The starting design was a 73-residue minibinder that rested its first and third helices against a largely helical face of its target, a DUF7674 domain-containing protein from Paenibacillaceae.

Target sequence: MSAWRRIGLELFYDLRFQFNEKEDSIYSLLVWLRDRLVEAHRNKDWKEQDKIYNYAEWCFNQYRRSPYLNNAICVGFYEHLVQDEMTLQAIPYKIKPYIFEAVRTLFEWMLSQQEGKYKELLEEYNKVNNTDFEN

Starting binder sequence: MELTEYDKLRQKLEEILKKHGLPGNSPDVNEEVLEKIERLFEEILEVAPPDRVEYIKAKFKYVKAKIRRALAR

Structure prediction before any mutation:
């Protein structure tokens, strides 16, 4: 059993009953967790939020063992944080600078049709994290 | 920044999903919306880079299941 599957299904124990080892992948899990994250923000469930963001960070940091898993977390999780207003507003508080640096071009891409939105994100991120990321 | 055909279609998909409250708990959907979204996912898969195909397939499966569950009510 892969580490990401073992850890993910231990952290989100109820998902064991819907996860099909032959049909589901890391991307299935990430799609389910994104929906769960939006709900956790709506309900102000800070513990669930942190559990999900911490799992994502663990996946991101597996690049030596699994470049596949690192890419999956970028494409299937981080990239989509800008698609919901609550998770967009959370990026400066939940996404550490080393991750933000790695994925910010995905945020720019996803926001490219919304005039000024990426600039707003950069400004707020820099303010909160005392960084100097430039457009 | 140059948008690929994949990127344009993917942005269109996200706009349509948001318009209909997907994948939320109370989507505003009917059979016409389902058909429109299915066609769009198929178009996206035709042009998707290899490293995006698995993500798009997983999202398609999940979104379709959400719509069908809502229509069954």
């Amino acid at each position: 059993m892969s580490a990401w599957r073992r850890i993910g299904l231990e952290l989100f124990y109820d998902l064991r009953f819907q996860f099909n080892e032959k049909e589901d992948s890391i991307y299935s899990l990430l799609v389910w967790l994104r929906d769960r994250l939006v709900e956790a923000h709506r309900n102000k469930d800070w513990k669930e939020q942190d559990k999900i963001y911490n799992y994502a960070e663990w996946c991101f940091n597996q690049y030596r063992r699994s470049p596949y898993l690192n890419n999956a977390i970028c494409v299937g999780f981080y990239e989509h944080l800008v698609q919901d207003e609550m998770t967009l507003q959370a990026i400066p508080y939940k996404i550490k600078p080393y991750i933000f640096e790695a994925v910010r071009t995905l945020f720019e891409w996803m926001l490219s049709q919304q005039e000024g939105k990426y600039k707003e994100l950069l400004e707020e991120y820099n303010k909160v994290n005392n960084t100097d990321f430039e457009n | 920044m140059e948008l690929t055909e994949y990127d344009k279609l993917r942005q269109k998909l996200e706009e349509i999903l948001k318009k209909h409250g997907l994948p939320g708990n109370s989507p505003d959907v009917n059979e016409e919306v389902l058909e429109k979204i299915e066609r769009l996912f198929e178009e996206i898969l035709e042009v998707a880079p290899p490293d995006r195909v698995e993500y798009i397939k997983a999202k398609f499966k999940y979104v379709k299941a959400k719509i069908r569950r809502a229509l069954a009510r």

On binder helix 3, Tyr55 lay against the target's Tyr27, Gly76 and His80, while Tyr62 covered the target's Val31, Trp32 and Asp35. Salt bridges surrounded these rings, joining binder Arg10 and Arg52 to target Glu79, binder Lys61 to target Glu23 and Asp24, and binder Lys66 to target Asp35. Helix 1 also reached the target's Gln83 and Trp109. All structures and outcomes here were computed rather than measured, with shifts in binding reflecting how a prediction rated each variant's interface.

Trial 1 applied E2M/Y62A to the starting design, the first incumbent, or best design so far. Binder Glu2 had no lasting target contact, whereas Tyr62 lay across target Val31 and Trp32 and hydrogen-bonded to Asp35. The pair was predicted to be harmless, but brought no gain and was not kept. Met2 grazed target Gln113, and Ala62 only just reached target Val31 and Trp32. The contacts did not explain why losing so large a ring was tolerated.

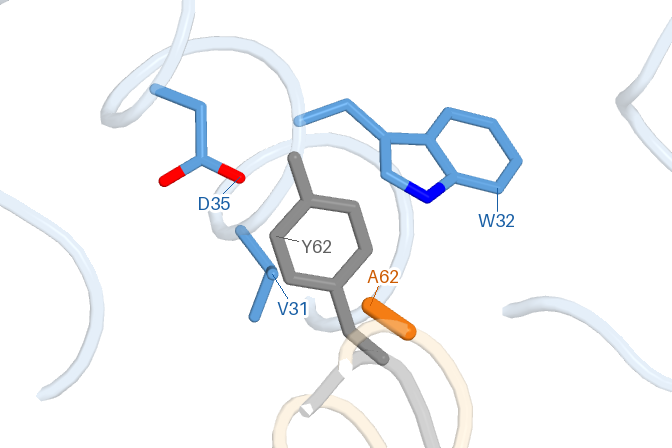
Y62A beside target Val31, Trp32 and Asp35, with the old side chain in gray, the new one in orange and target residues in blue. The close-ups each come from a single predicted structure, whose polar contacts are dashed; a bond that most other predictions lack is treated as absent in the text.

Trial 2, L3V/D51Y, altered two binder loop residues: Leu3, which leaned on target Gln113, and Asp51, which skimmed target Tyr27 and Asn71. The modelled interface held level, and the incumbent stayed. The shorter Val3 only brushed target Ser112 and Gln113, while Tyr51 settled against target Val75. A loss and a gain may have cancelled, or neither may have mattered much.

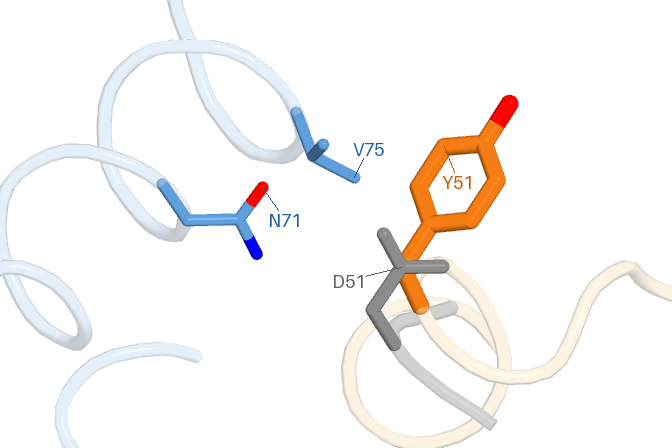
D51Y with target Asn71 and Val75.

In trial 3, R10H/Q11I replaced the helix 1 arginine that paired with target Glu79 and the glutamine that hydrogen-bonded to the backbone of target Trp109. The variant roughly matched the incumbent in silico and was set aside. His10 lightly touched target His80, Gln83 and Met110, and Ile11 grazed target Met110 and Gln113. Elsewhere, binder Glu14 gained a salt bridge to target Arg34, which may have offset the lost bonds.

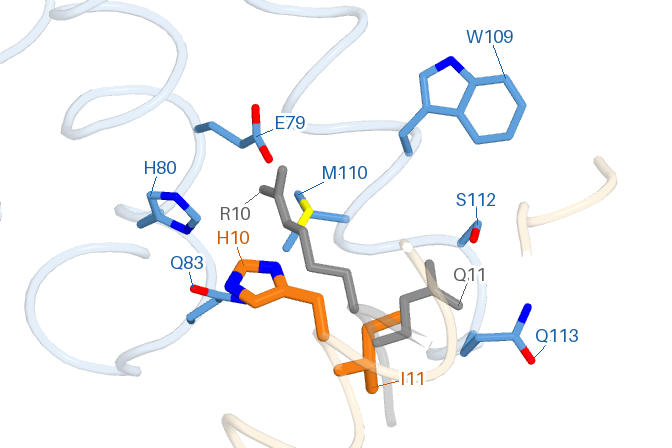
R10H/Q11I with target residues including Glu79, His80, Gln83, Trp109 and Met110.

Trial 4 made D51S/R52N just before helix 3. Binder Asp51 had only fringe contact with target Tyr27 and Asn71, while Arg52 lay along target Val75 and paired with Glu79. This was a poorer predicted binder. Ser51 remained peripheral, and Asn52 scarcely reached either of the arginine's partners. Arginine offers both a long hydrocarbon stem and a positive tip, so its loss was the likelier cause, although it was never removed alone.

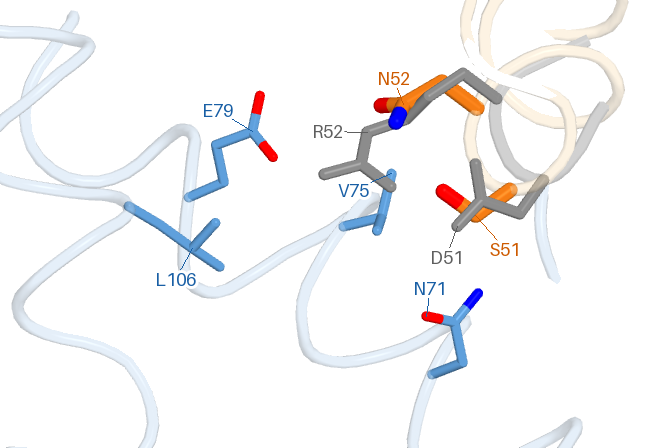
D51S/R52N with target Asn71, Val75, Glu79 and Leu106.

Trial 5, Q11Y/Y55F, removed the binder glutamine bonded to the backbone of target Trp109 and the tyrosine hydroxyl bonded to target His80. Predicted binding was essentially unchanged, so the incumbent remained. Tyr11 skimmed target Gln83, Met110 and Gln114. Phe55 still nestled against target Tyr27, Gly76 and His80 and also met Val31, suggesting that the ring mattered more here than its hydrogen bond.

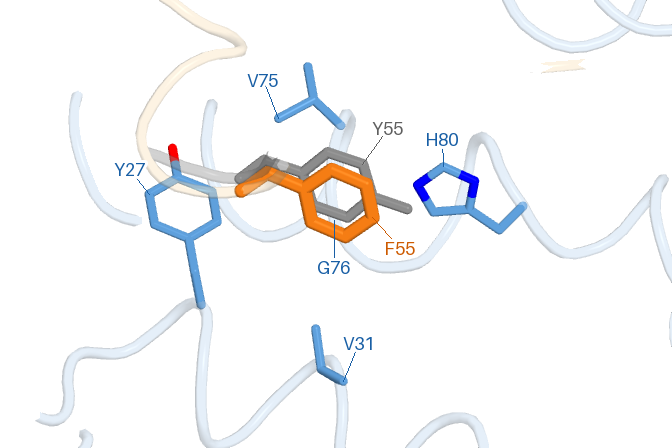
Y55F among target Tyr27, Val31, Val75, Gly76 and His80.

Trial 6 changed the same binder tyrosine alone, with Y55E putting a carboxylate where the ring had met target Tyr27, Gly76 and His80. The modelled interaction got weaker. Glu55 kept a hydrogen bond to target His80 and contact with Tyr27, but no longer fitted snugly against Gly76 and His80. Read alongside the phenylalanine variant, this implied that a hydrogen bond could not substitute for a broad aromatic surface.

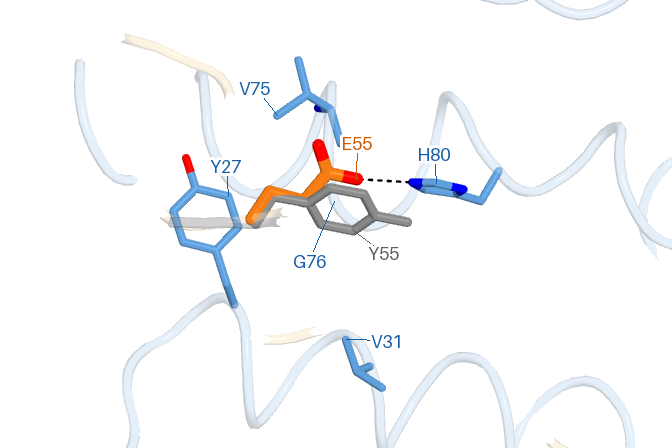
Y55E among target Tyr27, Val31, Val75, Gly76 and His80.

M1L/E54K followed in trial 7. Binder Met1 had no settled partner, while Glu54 rested on target Tyr27 and hydrogen-bonded to Tyr68. The variant underperformed in silico. Leu1 found target Trp109, and Lys54 still lay on target Tyr27, but the bond to Tyr68 was gone. A charged lysine cannot accept a hydrogen bond as glutamate can, a plausible explanation, though the two changes were not separated.

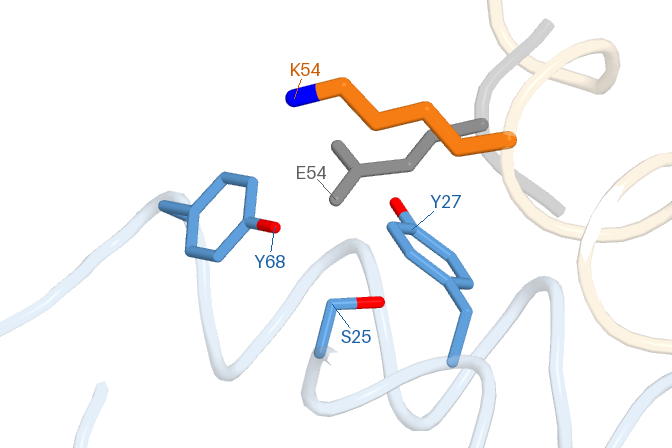
E54K with target Ser25, Tyr27 and Tyr68.

Trial 8, R10N/Y62K, exchanged a binder arginine bridged to target Glu79 and the tyrosine covering target Val31, Trp32 and Asp35. The modelled interface deteriorated. Asn10 lost steady contact with the target, although Lys62 kept the tyrosine's neighbors and formed a salt bridge with target Asp35. Both original residues had been replaced without net cost in other pairings, so neither looked indispensable. Perhaps the loss at position 10 went uncompensated this time.

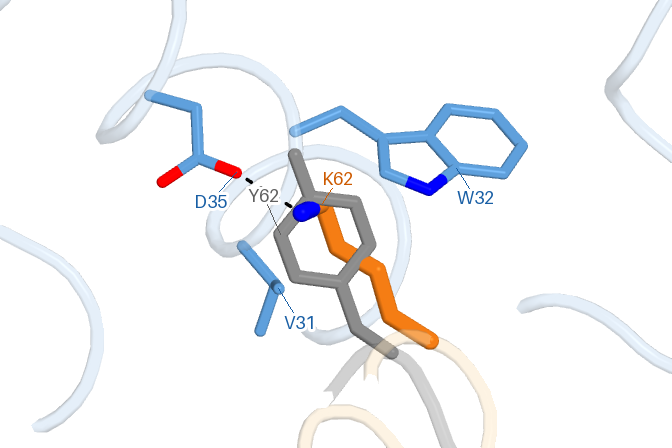
Y62K with target Val31, Trp32 and Asp35.

Trial 9 tested D51H, at the binder aspartate on the fringe of target Tyr27 and Asn71. The change was predicted to be neutral and was not adopted. His51 made only glancing contact with those residues and target Val75, consistent with an edge position where side-chain identity counted for little.

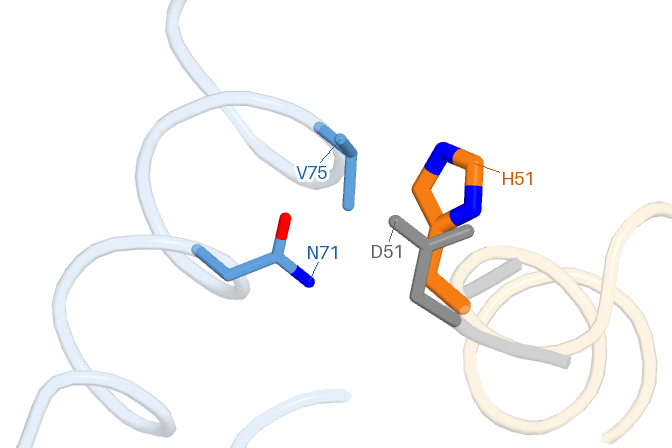
D51H with target Asn71 and Val75.

In trial 10, M1F/P23D replaced the binder's unengaged first residue and a loop proline that just reached target Asp35. The result was neither a better nor a poorer predicted binder, leaving the starting design as incumbent. Phe1 lay against target Glu108, Trp109 and Ser112, while Asp23 brushed target Arg42. Extra contact at a chain end may have been worth little because a mobile terminus costs entropy to pin down.

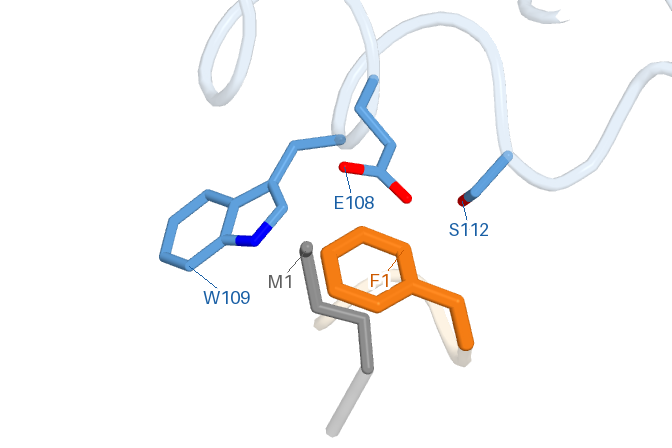
M1F with target Glu108, Trp109 and Ser112.

Trial 11 made the single change P23I at that same binder proline, on the margin of target Asp35. The modelled interface improved, and the variant became the incumbent. Ile23 fitted against target Arg34 and Val38, and its backbone hydrogen-bonded to target Arg42. The backbones of binder Gly24 and Asn25 bonded to target Asp35 and Glu39, respectively, and binder Glu14 gained a salt bridge to target Arg34. Isoleucine probably suited the nonpolar patch formed by the valine and the arginine's stem. Removing proline's backbone constraint may also have helped, but the earlier aspartate variant suggested that this alone was insufficient.

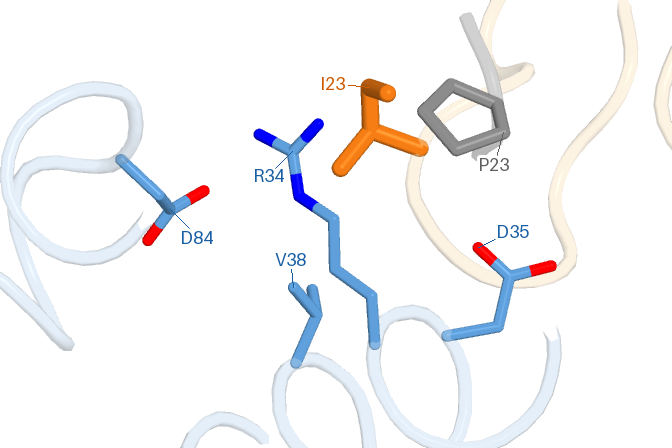
P23I with target Arg34, Asp35, Val38 and Asp84.

Trial 12, I23F, enlarged the binder side chain now seated on target Arg34 and Val38. This was predicted to be harmful, so isoleucine stayed. Phe23 lay against target Val31, Arg34 and Asp35, giving up Val38. Binder Gly24 and Asn25 gained hydrogen bonds to target Arg42, as did binder Gln11 to target Ser112, but binder Asn25 lost target Glu39 and binder Leu3 lost target Gln113. The bulkier ring apparently shifted the loop into a less favorable position.

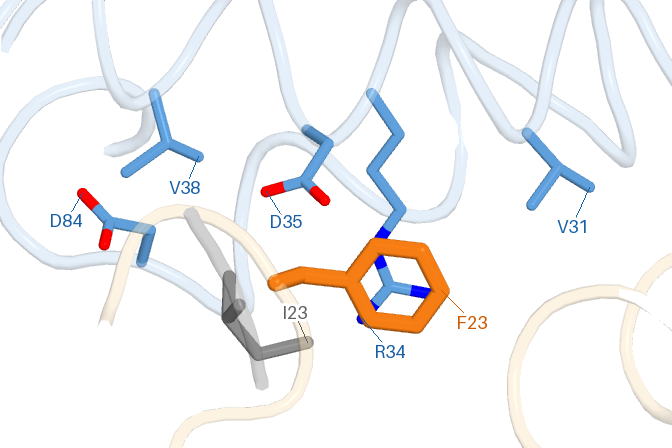
I23F with target Val31, Arg34, Asp35, Val38 and Asp84.

Trial 13 introduced V53L/I56Q at two helix 3 positions that had no stable contact with the target. The variant outperformed the incumbent in silico, and both changes were carried forward with P23I. Neither new residue engaged the target, but binder Arg10 came to rest on target Met110 and lost a hydrogen bond to target His80. The effect may have been indirect, through the way the binder's helices fitted together. The contacts did not settle this, and neither change could be credited alone.

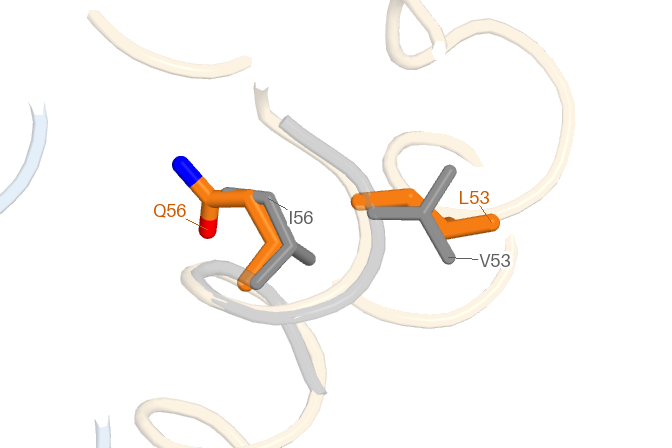
V53L/I56Q, with no target residue near enough to draw.

Trial 14 made Q11I/K59Y. By then binder Gln11 only grazed target Met110 and Gln113, while Lys59 sat near the similarly positive target Arg34. The pair weakened the modelled interaction. Ile11 had no steady partner, and although Tyr59 met target Val31 and hydrogen-bonded to Arg34, binder Ile23 lost its seat on that arginine. Since Q11I had been tolerated in an earlier pairing, the tyrosine's disturbance of the loop contact was the more likely cause.

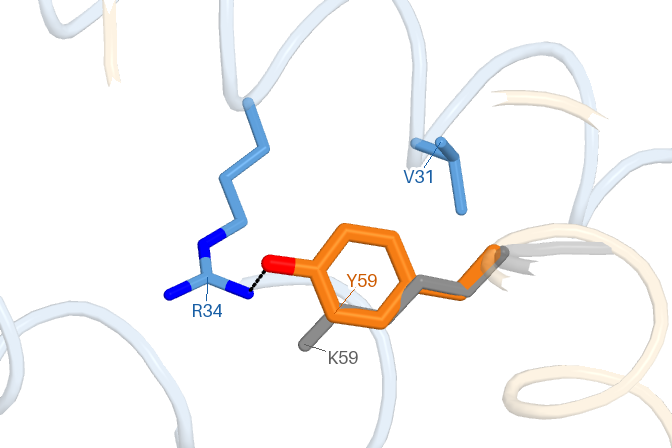
K59Y with target Val31 and Arg34.

In trial 15, N25G removed the side chain of a binder residue that lay against target Glu39 and bonded to it through the backbone. The variant ran about even with the incumbent in silico and was not kept. Gly25 only skimmed target Arg42, whose hydrogen bond moved from the backbone of binder Ile23 to that of Gly24. The loop seemed able to rearrange and do without the Glu39 contact.

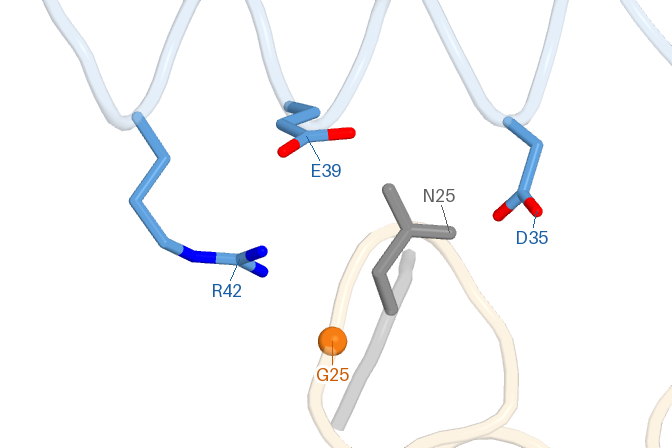
N25G with target Asp35, Glu39 and Arg42.

Trial 16, G24R, added a long side chain to the binder glycine whose backbone bonded to target Asp35. A poorer predicted binder resulted. Arg24 lay against target Arg42, while binder Ile23 lost its hold on target Arg34 and the loop's backbone bonds to target Asp35, Glu39 and Arg42 disappeared. Glycine's small size and flexibility probably allowed a close approach, and placing like charges together may have added to the cost.

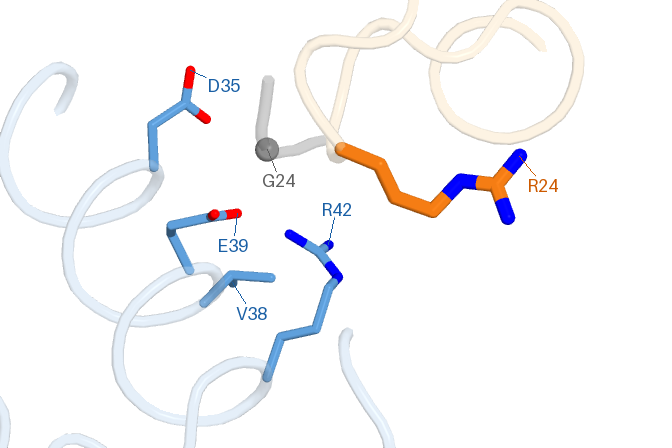
G24R with target Asp35, Val38, Glu39 and Arg42.

Trial 17 tested R73Q at the binder's C-terminal residue, which had no persistent target contact. The modelled interaction was about as strong as before, and the incumbent stood. Gln73 was equally unengaged, so the charge there presumably had little bearing on the interface.

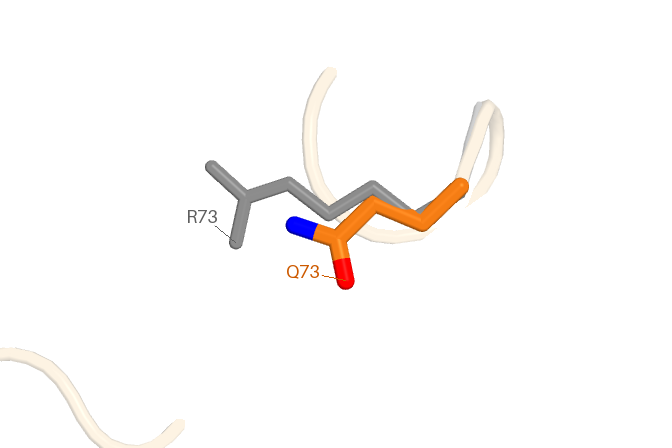
R73Q, with no target residue near enough to draw.

The best design overall came from trial 13 and carried P23I/V53L/I56Q. It was a far better predicted binder than the starting design, and its interface was modelled with confidence.

Final binder sequence: MELTEYDKLRQKLEEILKKHGLIGNSPDVNEEVLEKIERLFEEILEVAPPDRLEYQKAKFKYVKAKIRRALAR

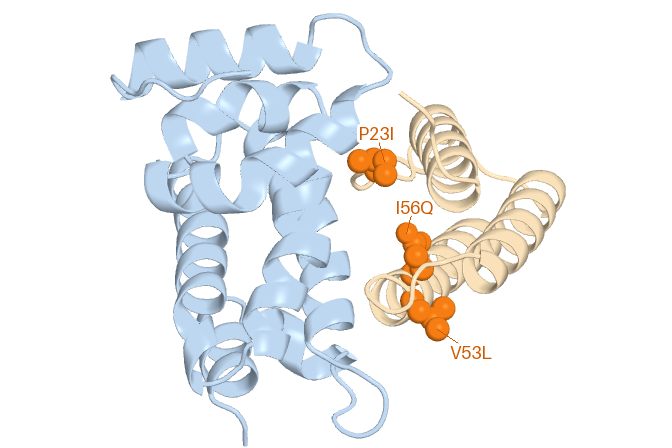
The whole final complex, with the target in pale blue, the binder in pale orange and the side chains that differ from the start as orange spheres.

Against this target, the predictions favored a binder that supplemented its two contacting helices with a closely fitted loop. The clearest preference was for a branched aliphatic side chain, isoleucine, at binder position 23 against target Arg34 and Val38, followed by glycine at 24. They also favored an aromatic ring at binder position 55, against target Tyr27, Gly76 and His80. Paired changes pointed less firmly to binder Arg52 for target Val75 and Glu79, to binder Glu54 for target Tyr68, and to Leu53 with Gln56 away from the contact surface. The best model also retained Tyr62 over target Val31 and Trp32, and basic residues at binder positions 10, 61 and 66 facing target carboxylates, though 10 and 62 tolerated some replacements and 61 and 66 went untested.

The predictions disfavored phenylalanine at binder position 23, arginine at 24 and glutamate at 55, along with the pairs D51S/R52N, M1L/E54K, R10N/Y62K and Q11I/K59Y. Added contact at binder positions 1 and 51 brought no evident predicted benefit, and new bonds did not pay off in variants that unseated Ile23 from target Arg34 or Val38.